Scientist: The target is a bacterial four helix bundle protein, with this sequence: MTRLDKLRSRYLQDSLPVRLGGLAANLARVASFSKHDGHRDAVSATLQESKWFIEWIAADMGRSDSAELVRLQVRLALWQLQASKKWNDDQWRSEIAVQSEQWSQRLLKMSGLVGTVSE

The starting nanobody is: EVQLVESGGGLVQPGGSLTLSCAASGFTDPYSDDAWYRQAPGKKRELVAGIMYNGYTYYDDSVKGRFTISRDNAKNSVYLQMNSLRAEDTAVYYCARAHYYYGGVPYEVWGQGTLVTVSS

Folding the sequences together gives this model.
């Protein structure tokens, strides 16, 4: 069983709110790591994991929420592509940090776990 | 509350090896991200290596292939194996732990540091 298969199996064992909470935590990681210039590889890995999480939960969501997750997945793919070229641009990293934190909060609201995250 | 204590620093010759340990006390956090940083005199603190909650490891380019980060969850400890040491690796090394999610209050904690000196 591949490392990706193990990750998928573990993620799918969690309830949908917890799966959304895990995605939200990853976007909080991206926001925090993007504030430091030494965490490029961690951001890239976290973006990739987040894209996989979206693939694995989107079919279980209602139509409106699934559309939101698809829009997020496109955003993550763009950031992942841009990171190889723009990581040393402080303005670009600041935009990632702000936007990723905003998405983290929206995902927590979607999950129903509001009030259990770092507010 | 989590406290981190580093050990294993010391004086070593160029080309030598050291293993740094970071023992965490308090509760075990299976969702924490851990990292080693270093600070040389007159320089900013810089990332050395990290290990994420899911086991993914990442390294500063200057140490790739020479340093290895690992974690033993049963001992609540994080390690940095440093091989092929160079004079420019001389610094105070700090471990740090952060938590972002799963119903708890987010936190970030740092150890007090351990000195590594690489000198002939």
């Amino acid at each position: 069983m591949t490392r990706l298969d193990k990750l998928r199996s573990r993620y799918l064992q969690d309830s949908l709110p917890v799966r959304l909470g895990g995605l939200a935590a990853n976007l909080a990681r991206v926001a925090s790591f993007s504030k430091h210039d030494g965490h490029r590889d961690a951001v890239s890995a976290t973006l990739q994991e987040s894209k996989w999480f979206i693939e694995w939960i989107a079919a279980d969501m209602g139509r409106s929420d699934s559309a939101e997750l698809v829009r997020l997945q496109v955003r993550l793919a763009l950031w992942q592509l841009q990171a190889s070229k723009k990581w040393n641009d402080d303005q670009w990293r600041s935009e990632i940090a702000v936007q990723s934190e905003q998405w983290s909060q929206r995902l927590l609201k979607m999950s129903g776990l509001v009030g259990t995250v770092s507010e | 509350e989590v406290q981190l204590v580093e050990s294993g620093g010391g004086l070593v010759q160029p080309g030598g090896s050291l293993t740094l340990s970071c023992a965490a006390s308090g509760f075990t956090d299976p969702y924490s991200d851990d990292a080693w940083y270093r600070q040389a005199p007159g320089k900013k603190r810089e990332l050395v290596a990290g290990i994420m909650y899911n086991g993914y490891t990442y390294y500063d380019d200057s140490v790739k292939g020479r340093f290895t980060i690992s974690r033993d969850n049963a001992k609540n400890s994080v390690y940095l194996q440093m091989n092929s040491l160079r004079a420019e690796d001389t610094a105070v090394y700090y471990c740090a732990r952060a938590h972002y999610y799963y119903g708890g209050v987010p936190y970030e904690v740092w150890g007090q540091g351990t000195l590594v000196t690489v000198s002939s």

All structures and binding outcomes here are computed predictions, not measurements.

The first mutant combines Y58A, G103R and G104R. How does it fare?

Colleague: The binder's Tyr58, in CDR2, rests against the target's His39 and Ala42, while the two CDR3 glycines make no lasting contact. The mutant scores far below the starting design, our baseline, and has no reliable binding pose. Losing the ring may be responsible, but so may the added arginines.

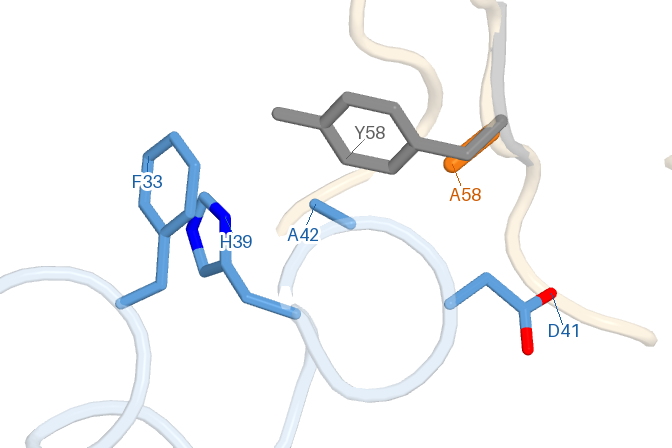
Y58A overlaid on the earlier pose, with the old side chain gray, the new one orange, and target Phe33, His39, Asp41 and Ala42 blue. The close-ups each come from a single predicted structure, whose polar contacts are dashed; only those that persist from model to model count as bonds in the text.

Scientist: What about Y58I alone?

Colleague: This replaces the same ring, beside target His39 and Ala42, with a branched aliphatic group. Predicted affinity decreases sharply, and again the nanobody cannot be placed with confidence. Hydrophobicity alone seems insufficient here, perhaps because isoleucine lacks the reach and flat face of tyrosine.

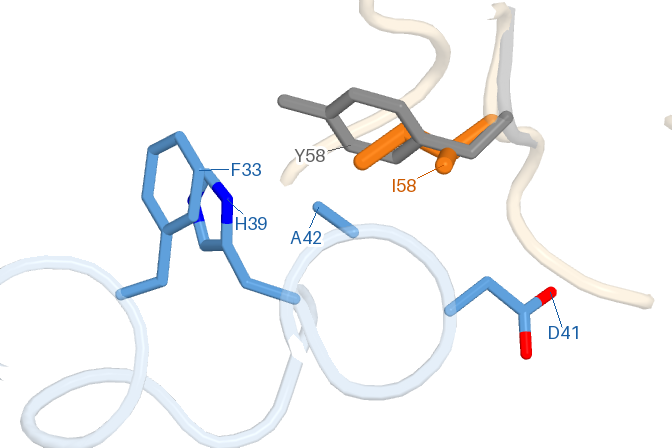
Y58I overlaid on the earlier pose, near target Phe33, His39, Asp41 and Ala42.

Scientist: And D33W, M52W and Y58L together?

Colleague: Asp33 in CDR1 forms a salt bridge with target Arg29, Met52 in CDR2 lies against target Phe33 and Ala42, and Tyr58 meets target His39 and Ala42. The result is a large predicted loss. The nanobody adopts a different pose, with Trp33 on target Val18, Trp52 on target Val18, Gly21, Gly22 and Leu108, and Leu58 on target Pro17. The original site probably cannot accommodate this combination.

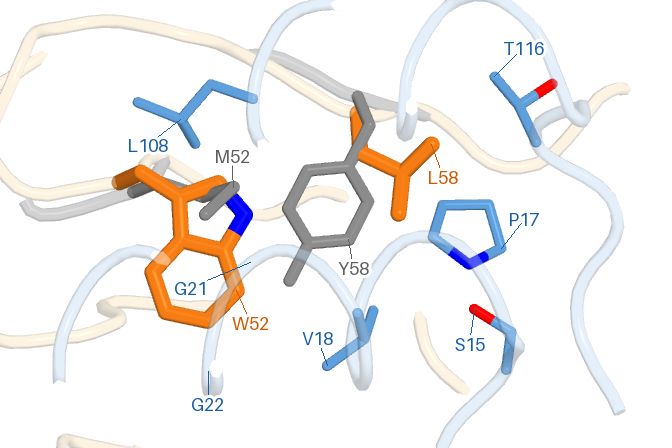
M52W and Y58L, with the old binder overlaid on the new pose, near target Pro17, Val18, Gly21, Gly22 and Leu108.

Scientist: What does Y100R do?

Colleague: Tyr100 in CDR3 covers the target's Ala28, Arg29 and Ser32, and hydrogen bonds to that serine. The substitution is expected to hurt badly, and no dependable pose emerges. It likely removes a ring that fits the helix surface while bringing positive charge close to target Arg29.

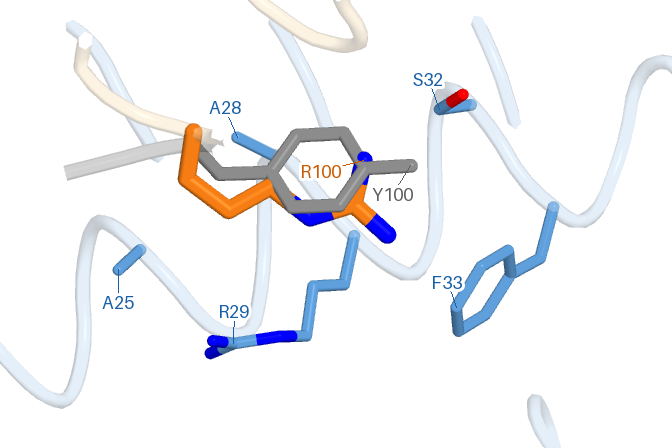
Y100R overlaid on the earlier pose, near target Ala28, Arg29 and Ser32.

Scientist: How about Y31E, D33W and Y100S?

Colleague: Tyr31 in CDR1 only grazes target Arg29, whereas the binder's Asp33 pairs with its charge and Tyr100 lies against it. This mutant is far inferior by the score, with no convincing placement. Stripping both a salt bridge and a ring from around that arginine is a plausible cause, though the three effects cannot be separated.

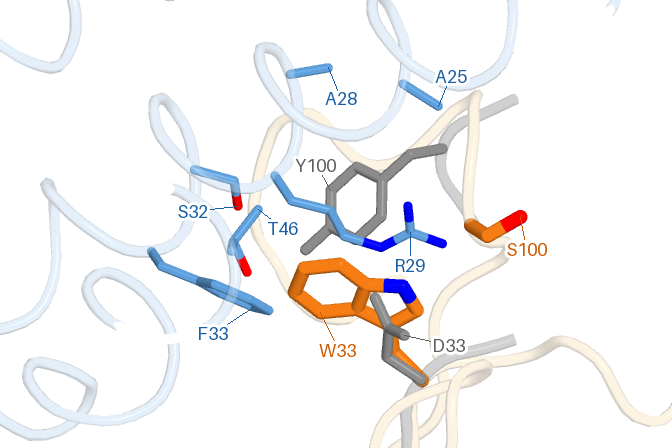
Y100S and D33W overlaid on the earlier pose, near target Ala28, Arg29, Ser32 and Phe33.

Scientist: What happens with Y58F?

Colleague: The ring beside target His39 and Ala42 stays, and only its hydroxyl goes. That gives a predicted loss, though a smaller one than with isoleucine. Phe58 keeps both contacts and adds target Phe33, while the binder's Tyr100 loses its packing against target Ser32. The ring apparently preserves the pose, and the hydroxyl contributes something these contacts do not fully explain.

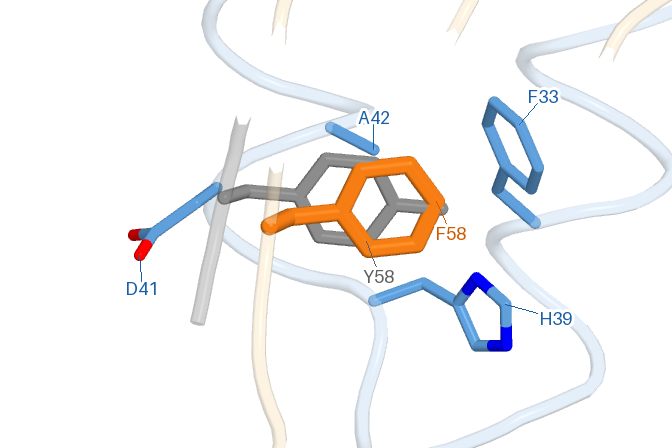
Y58F beside target Phe33, His39, Asp41 and Ala42.

Scientist: And the combination of D33E, Y53Q and P106N?

Colleague: The binder's Asp33 pairs with target Arg29. Tyr53 in CDR2 leans on that arginine and hydrogen bonds to target Glu49, while Pro106 in CDR3 has no regular partner. The mutant scores far below the baseline, still the starting design, and its pose is uncertain. Glutamate keeps the charge but may be too long, or glutamine may be a poor substitute for the ring.

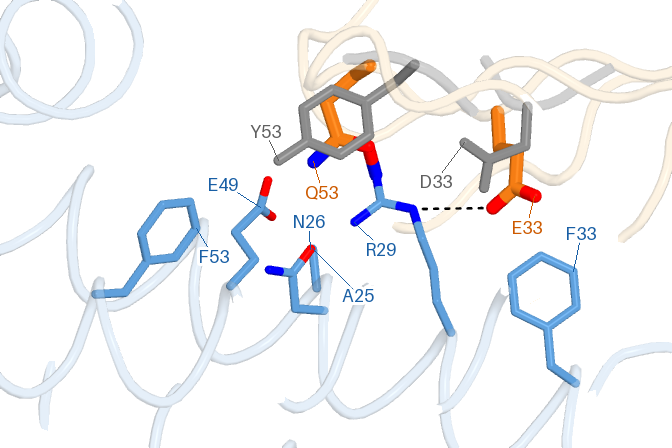
Y53Q and D33E near target Asn26, Arg29, Phe33 and Glu49.

Scientist: What comes of Y100F, Y102W and G103R?

Colleague: All three are in CDR3. Tyr100 sits on target Ala28, Arg29 and Ser32, Tyr102 touches target Val18, and Gly103 has no consistent contact. Predicted affinity increases, and this mutant becomes the baseline.

Phe100 gives up the hydrogen bond to target Ser32 but extends its packing to Ala25 and Phe33. Trp102 spreads over target Tyr11, Gly21, Gly22, Ala25 and Phe53, and hydrogen bonds to the backbone of Val18. Arg103 forms a salt bridge with target Asp14, and the binder's Asp33 now touches target Phe33. The target's glycines and alanine probably leave room for a broad indole ring, but no single substitution can take the credit.

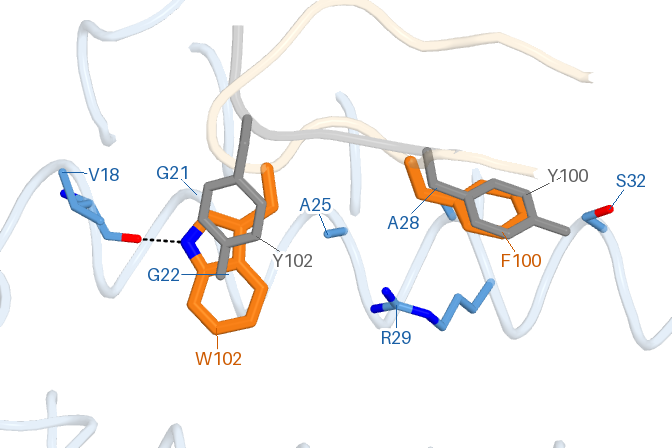
Y100F and Y102W against target Val18, Gly21, Gly22, Ala25, Arg29 and Ser32.

Scientist: From there, what do Y101H and R103S do?

Colleague: In this baseline, Tyr101 of CDR3 contacts target Leu108, and Arg103 pairs with target Asp14. The mutant is superior by the score, so both substitutions carry forward. His101 just brushes target Ala25, and Ser103 has no stable partner. The binder's Met52 picks up target Phe33, while Trp102 loses target Gly22. These contacts do not readily explain the gain, but they suggest the Asp14 salt bridge is dispensable.

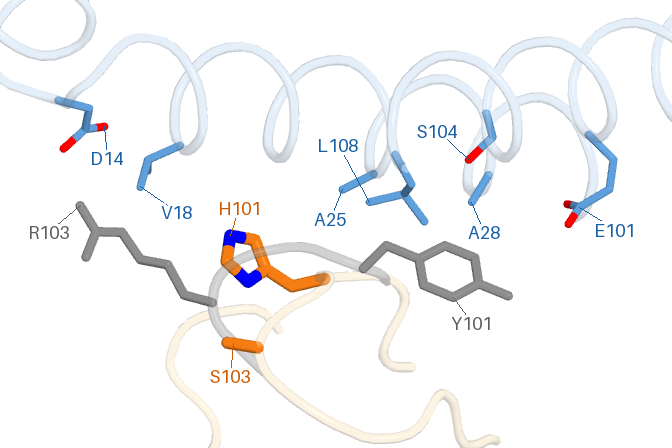
Y101H and R103S near target Asp14, Ala25 and Leu108.

Scientist: How does N54L compare?

Colleague: Asn54 in CDR2 hydrogen bonds to target Glu49. The mutant scores about level with the baseline and is not kept. Leu54 makes only glancing contact with target Leu7, Arg10 and Glu49. Meanwhile, the binder's Met52 gains packing against target Arg29, and Trp102 loses it against target Val18. The hydrogen bond may be worth little overall, as often happens where water can take its place.

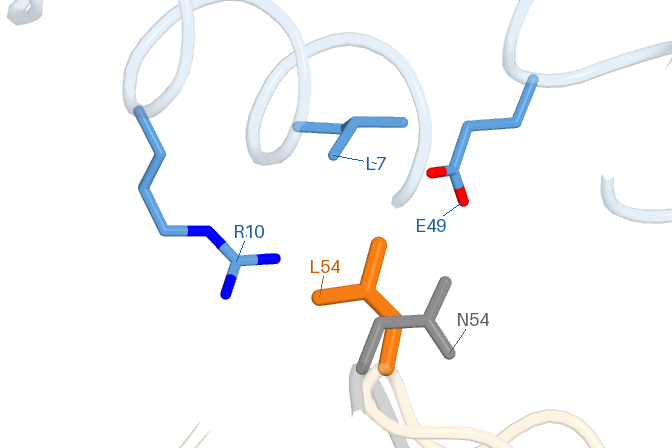
N54L beside target Leu7, Arg10 and Glu49.

Scientist: What about Y58Q?

Colleague: The binder's Tyr58 now hydrogen bonds to target His39 and lies against His39, Asp41 and Ala42. Replacing it brings a large predicted loss. Gln58 retains the hydrogen bond but none of the packing, which suggests that a polar tip needs the ring behind it.

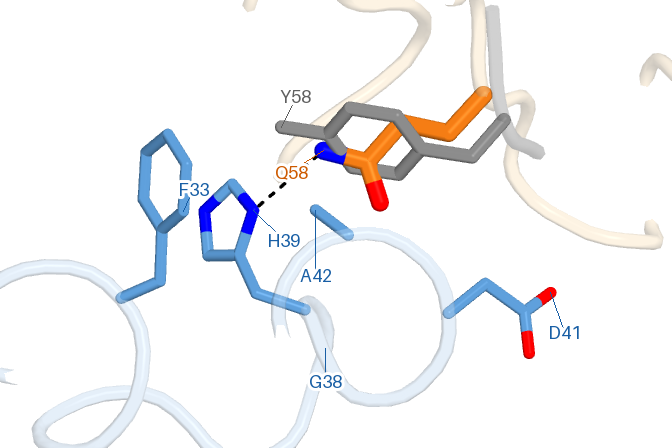
Y58Q beside target His39, Asp41 and Ala42.

Scientist: And Y56K?

Colleague: Tyr56 in CDR2 covers target Ala45. Predicted affinity decreases steeply. Lys56 ends up near target Arg3, and the binder's Met52 loses contact with target Phe33. Repulsion between the positive charges and the loss of a flat surface over the alanine probably both contribute.

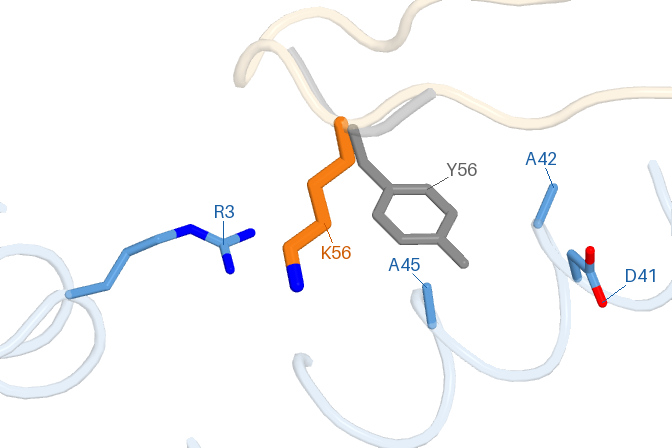
Y56K near target Arg3, Ala42 and Ala45.

Scientist: What if Y53N is paired with Y58M?

Colleague: The binder's Tyr53 links target Arg29 and Glu49, and Tyr58 engages target His39, Asp41 and Ala42. The pair is expected to hurt greatly, and it yields no trustworthy pose. The result fits the other losses at position 58, so it says little about Asn53 alone.

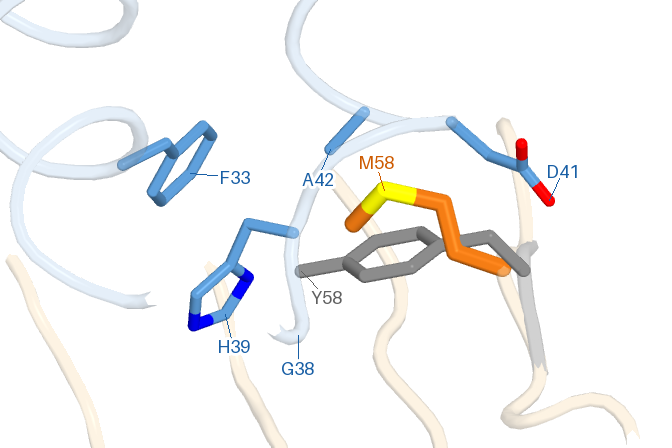
Y58M overlaid on the earlier pose, near target His39, Asp41 and Ala42.

Scientist: How do Y31R, Y53A and Y56D fare?

Colleague: The binder's Tyr31 now has a backbone hydrogen bond with target Arg29. Tyr53 contacts target Arg29 and Glu49, and Tyr56 covers target Ala45. This mutant falls far below the baseline in score, with no well-defined pose. Two packing rings disappear, and the new charges may also be unwelcome, with Arg31 near target Arg29 and Asp56 facing a helix that carries Asp41 and Glu49.

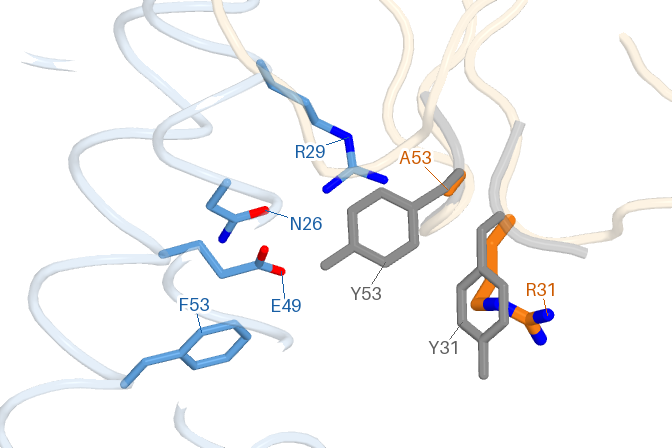
Y31R and Y53A overlaid on the earlier pose, near target Asn26, Arg29, Glu49 and Phe53.

Scientist: What about M52L, P106N and Y107F?

Colleague: The binder's Met52 sits against target Phe33 and Ala42, while Pro106 and Tyr107 in CDR3 make no persistent contact. Predicted affinity is essentially unchanged, so the baseline stays. Leu52 keeps both of methionine's partners, and Asn106 and Phe107 find none. The binder's Phe100, however, loses its contact with target Phe33.

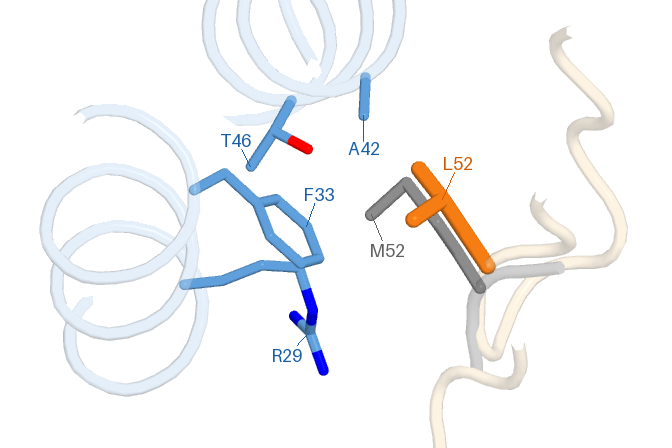
M52L among target Arg29, Phe33, Ala42 and Thr46.

Scientist: And M52L by itself?

Colleague: Only the methionine against target Phe33 and Ala42 changes. This is a predicted gain, and the mutant becomes the baseline. Leu52 touches the same two residues, so the contacts offer no clear reason, though a less flexible side chain may fill that space at lower cost. The comparison also suggests that P106N, Y107F or both cancel the benefit in the previous mutant, perhaps by shifting CDR3.

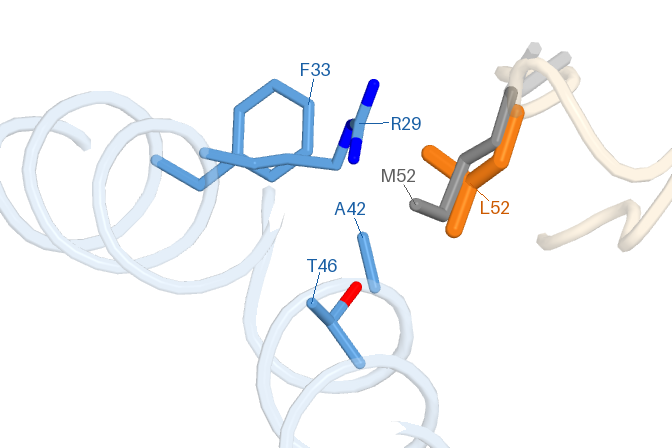
M52L beside target Arg29, Phe33, Ala42 and Thr46.

Scientist: What do D33Y, L52Y and Y56W do together?

Colleague: The binder's Asp33 pairs with target Arg29 and touches target Phe33, Leu52 meets target Phe33 and Ala42, and Tyr56 covers target Ala45. By the score, the mutant is greatly inferior, and its placement is unresolved. All three side chains grow and the aspartate's charge is lost, so crowding and a missing salt bridge are both plausible causes.

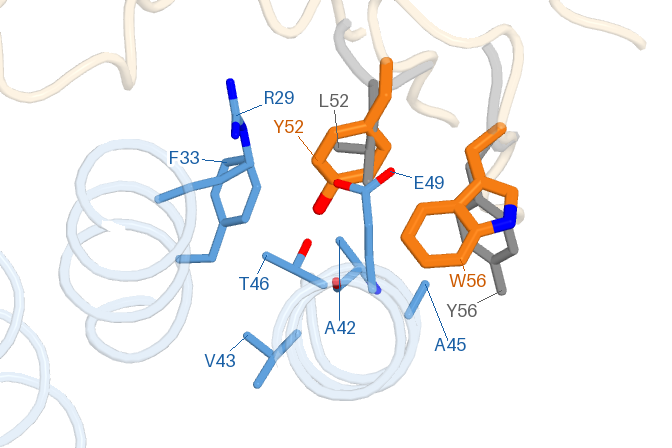
Y56W and L52Y overlaid on the earlier pose, near target Phe33, Ala42, Ala45 and Thr46.

Scientist: Which design comes out best overall?

Colleague: The one carrying M52L, Y100F, Y101H, Y102W and G103S. It scores far above the starting nanobody, and its interface is predicted with confidence. Its sequence is: EVQLVESGGGLVQPGGSLTLSCAASGFTDPYSDDAWYRQAPGKKRELVAGILYNGYTYYDDSVKGRFTISRDNAKNSVYLQMNSLRAEDTAVYYCARAHFHWSGVPYEVWGQGTLVTVSS

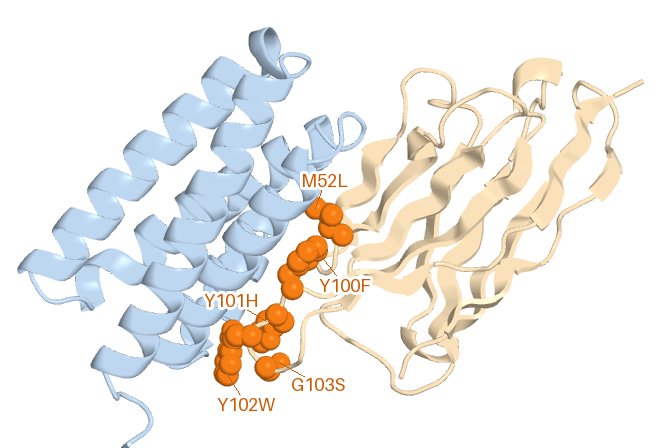
The whole final complex, with the target pale blue, the binder pale orange, and side chains that differ from the start as orange spheres.

Scientist: So what does this target want from a binder?

Colleague: The predictions favor surrounding target Arg29 with the binder's Asp33 for charge and Tyr53 and Phe100 for aromatic packing, with Tyr53 also bonding to target Glu49. The evidence for Asp33 and Tyr53 comes only from combined substitutions.

In CDR2, they favor a medium-sized hydrophobic leucine at 52 against target Phe33 and Ala42, Tyr56 over target Ala45, and Tyr58, with both ring and hydroxyl, at target His39. In CDR3, Trp102 near target Val18 and Gly21 is favored as part of a group, as are His101 and Ser103. The framework adds contacts that no mutant tests: Tyr37 and Leu47 meet the target's His39 loop, and Lys64 pairs with target Asp41.

Binder position 54 tolerates leucine. Otherwise, the predictions argue against replacing Tyr58, putting positive charge at 56 or 100, and placing bulky aromatics at 33 and 52 together.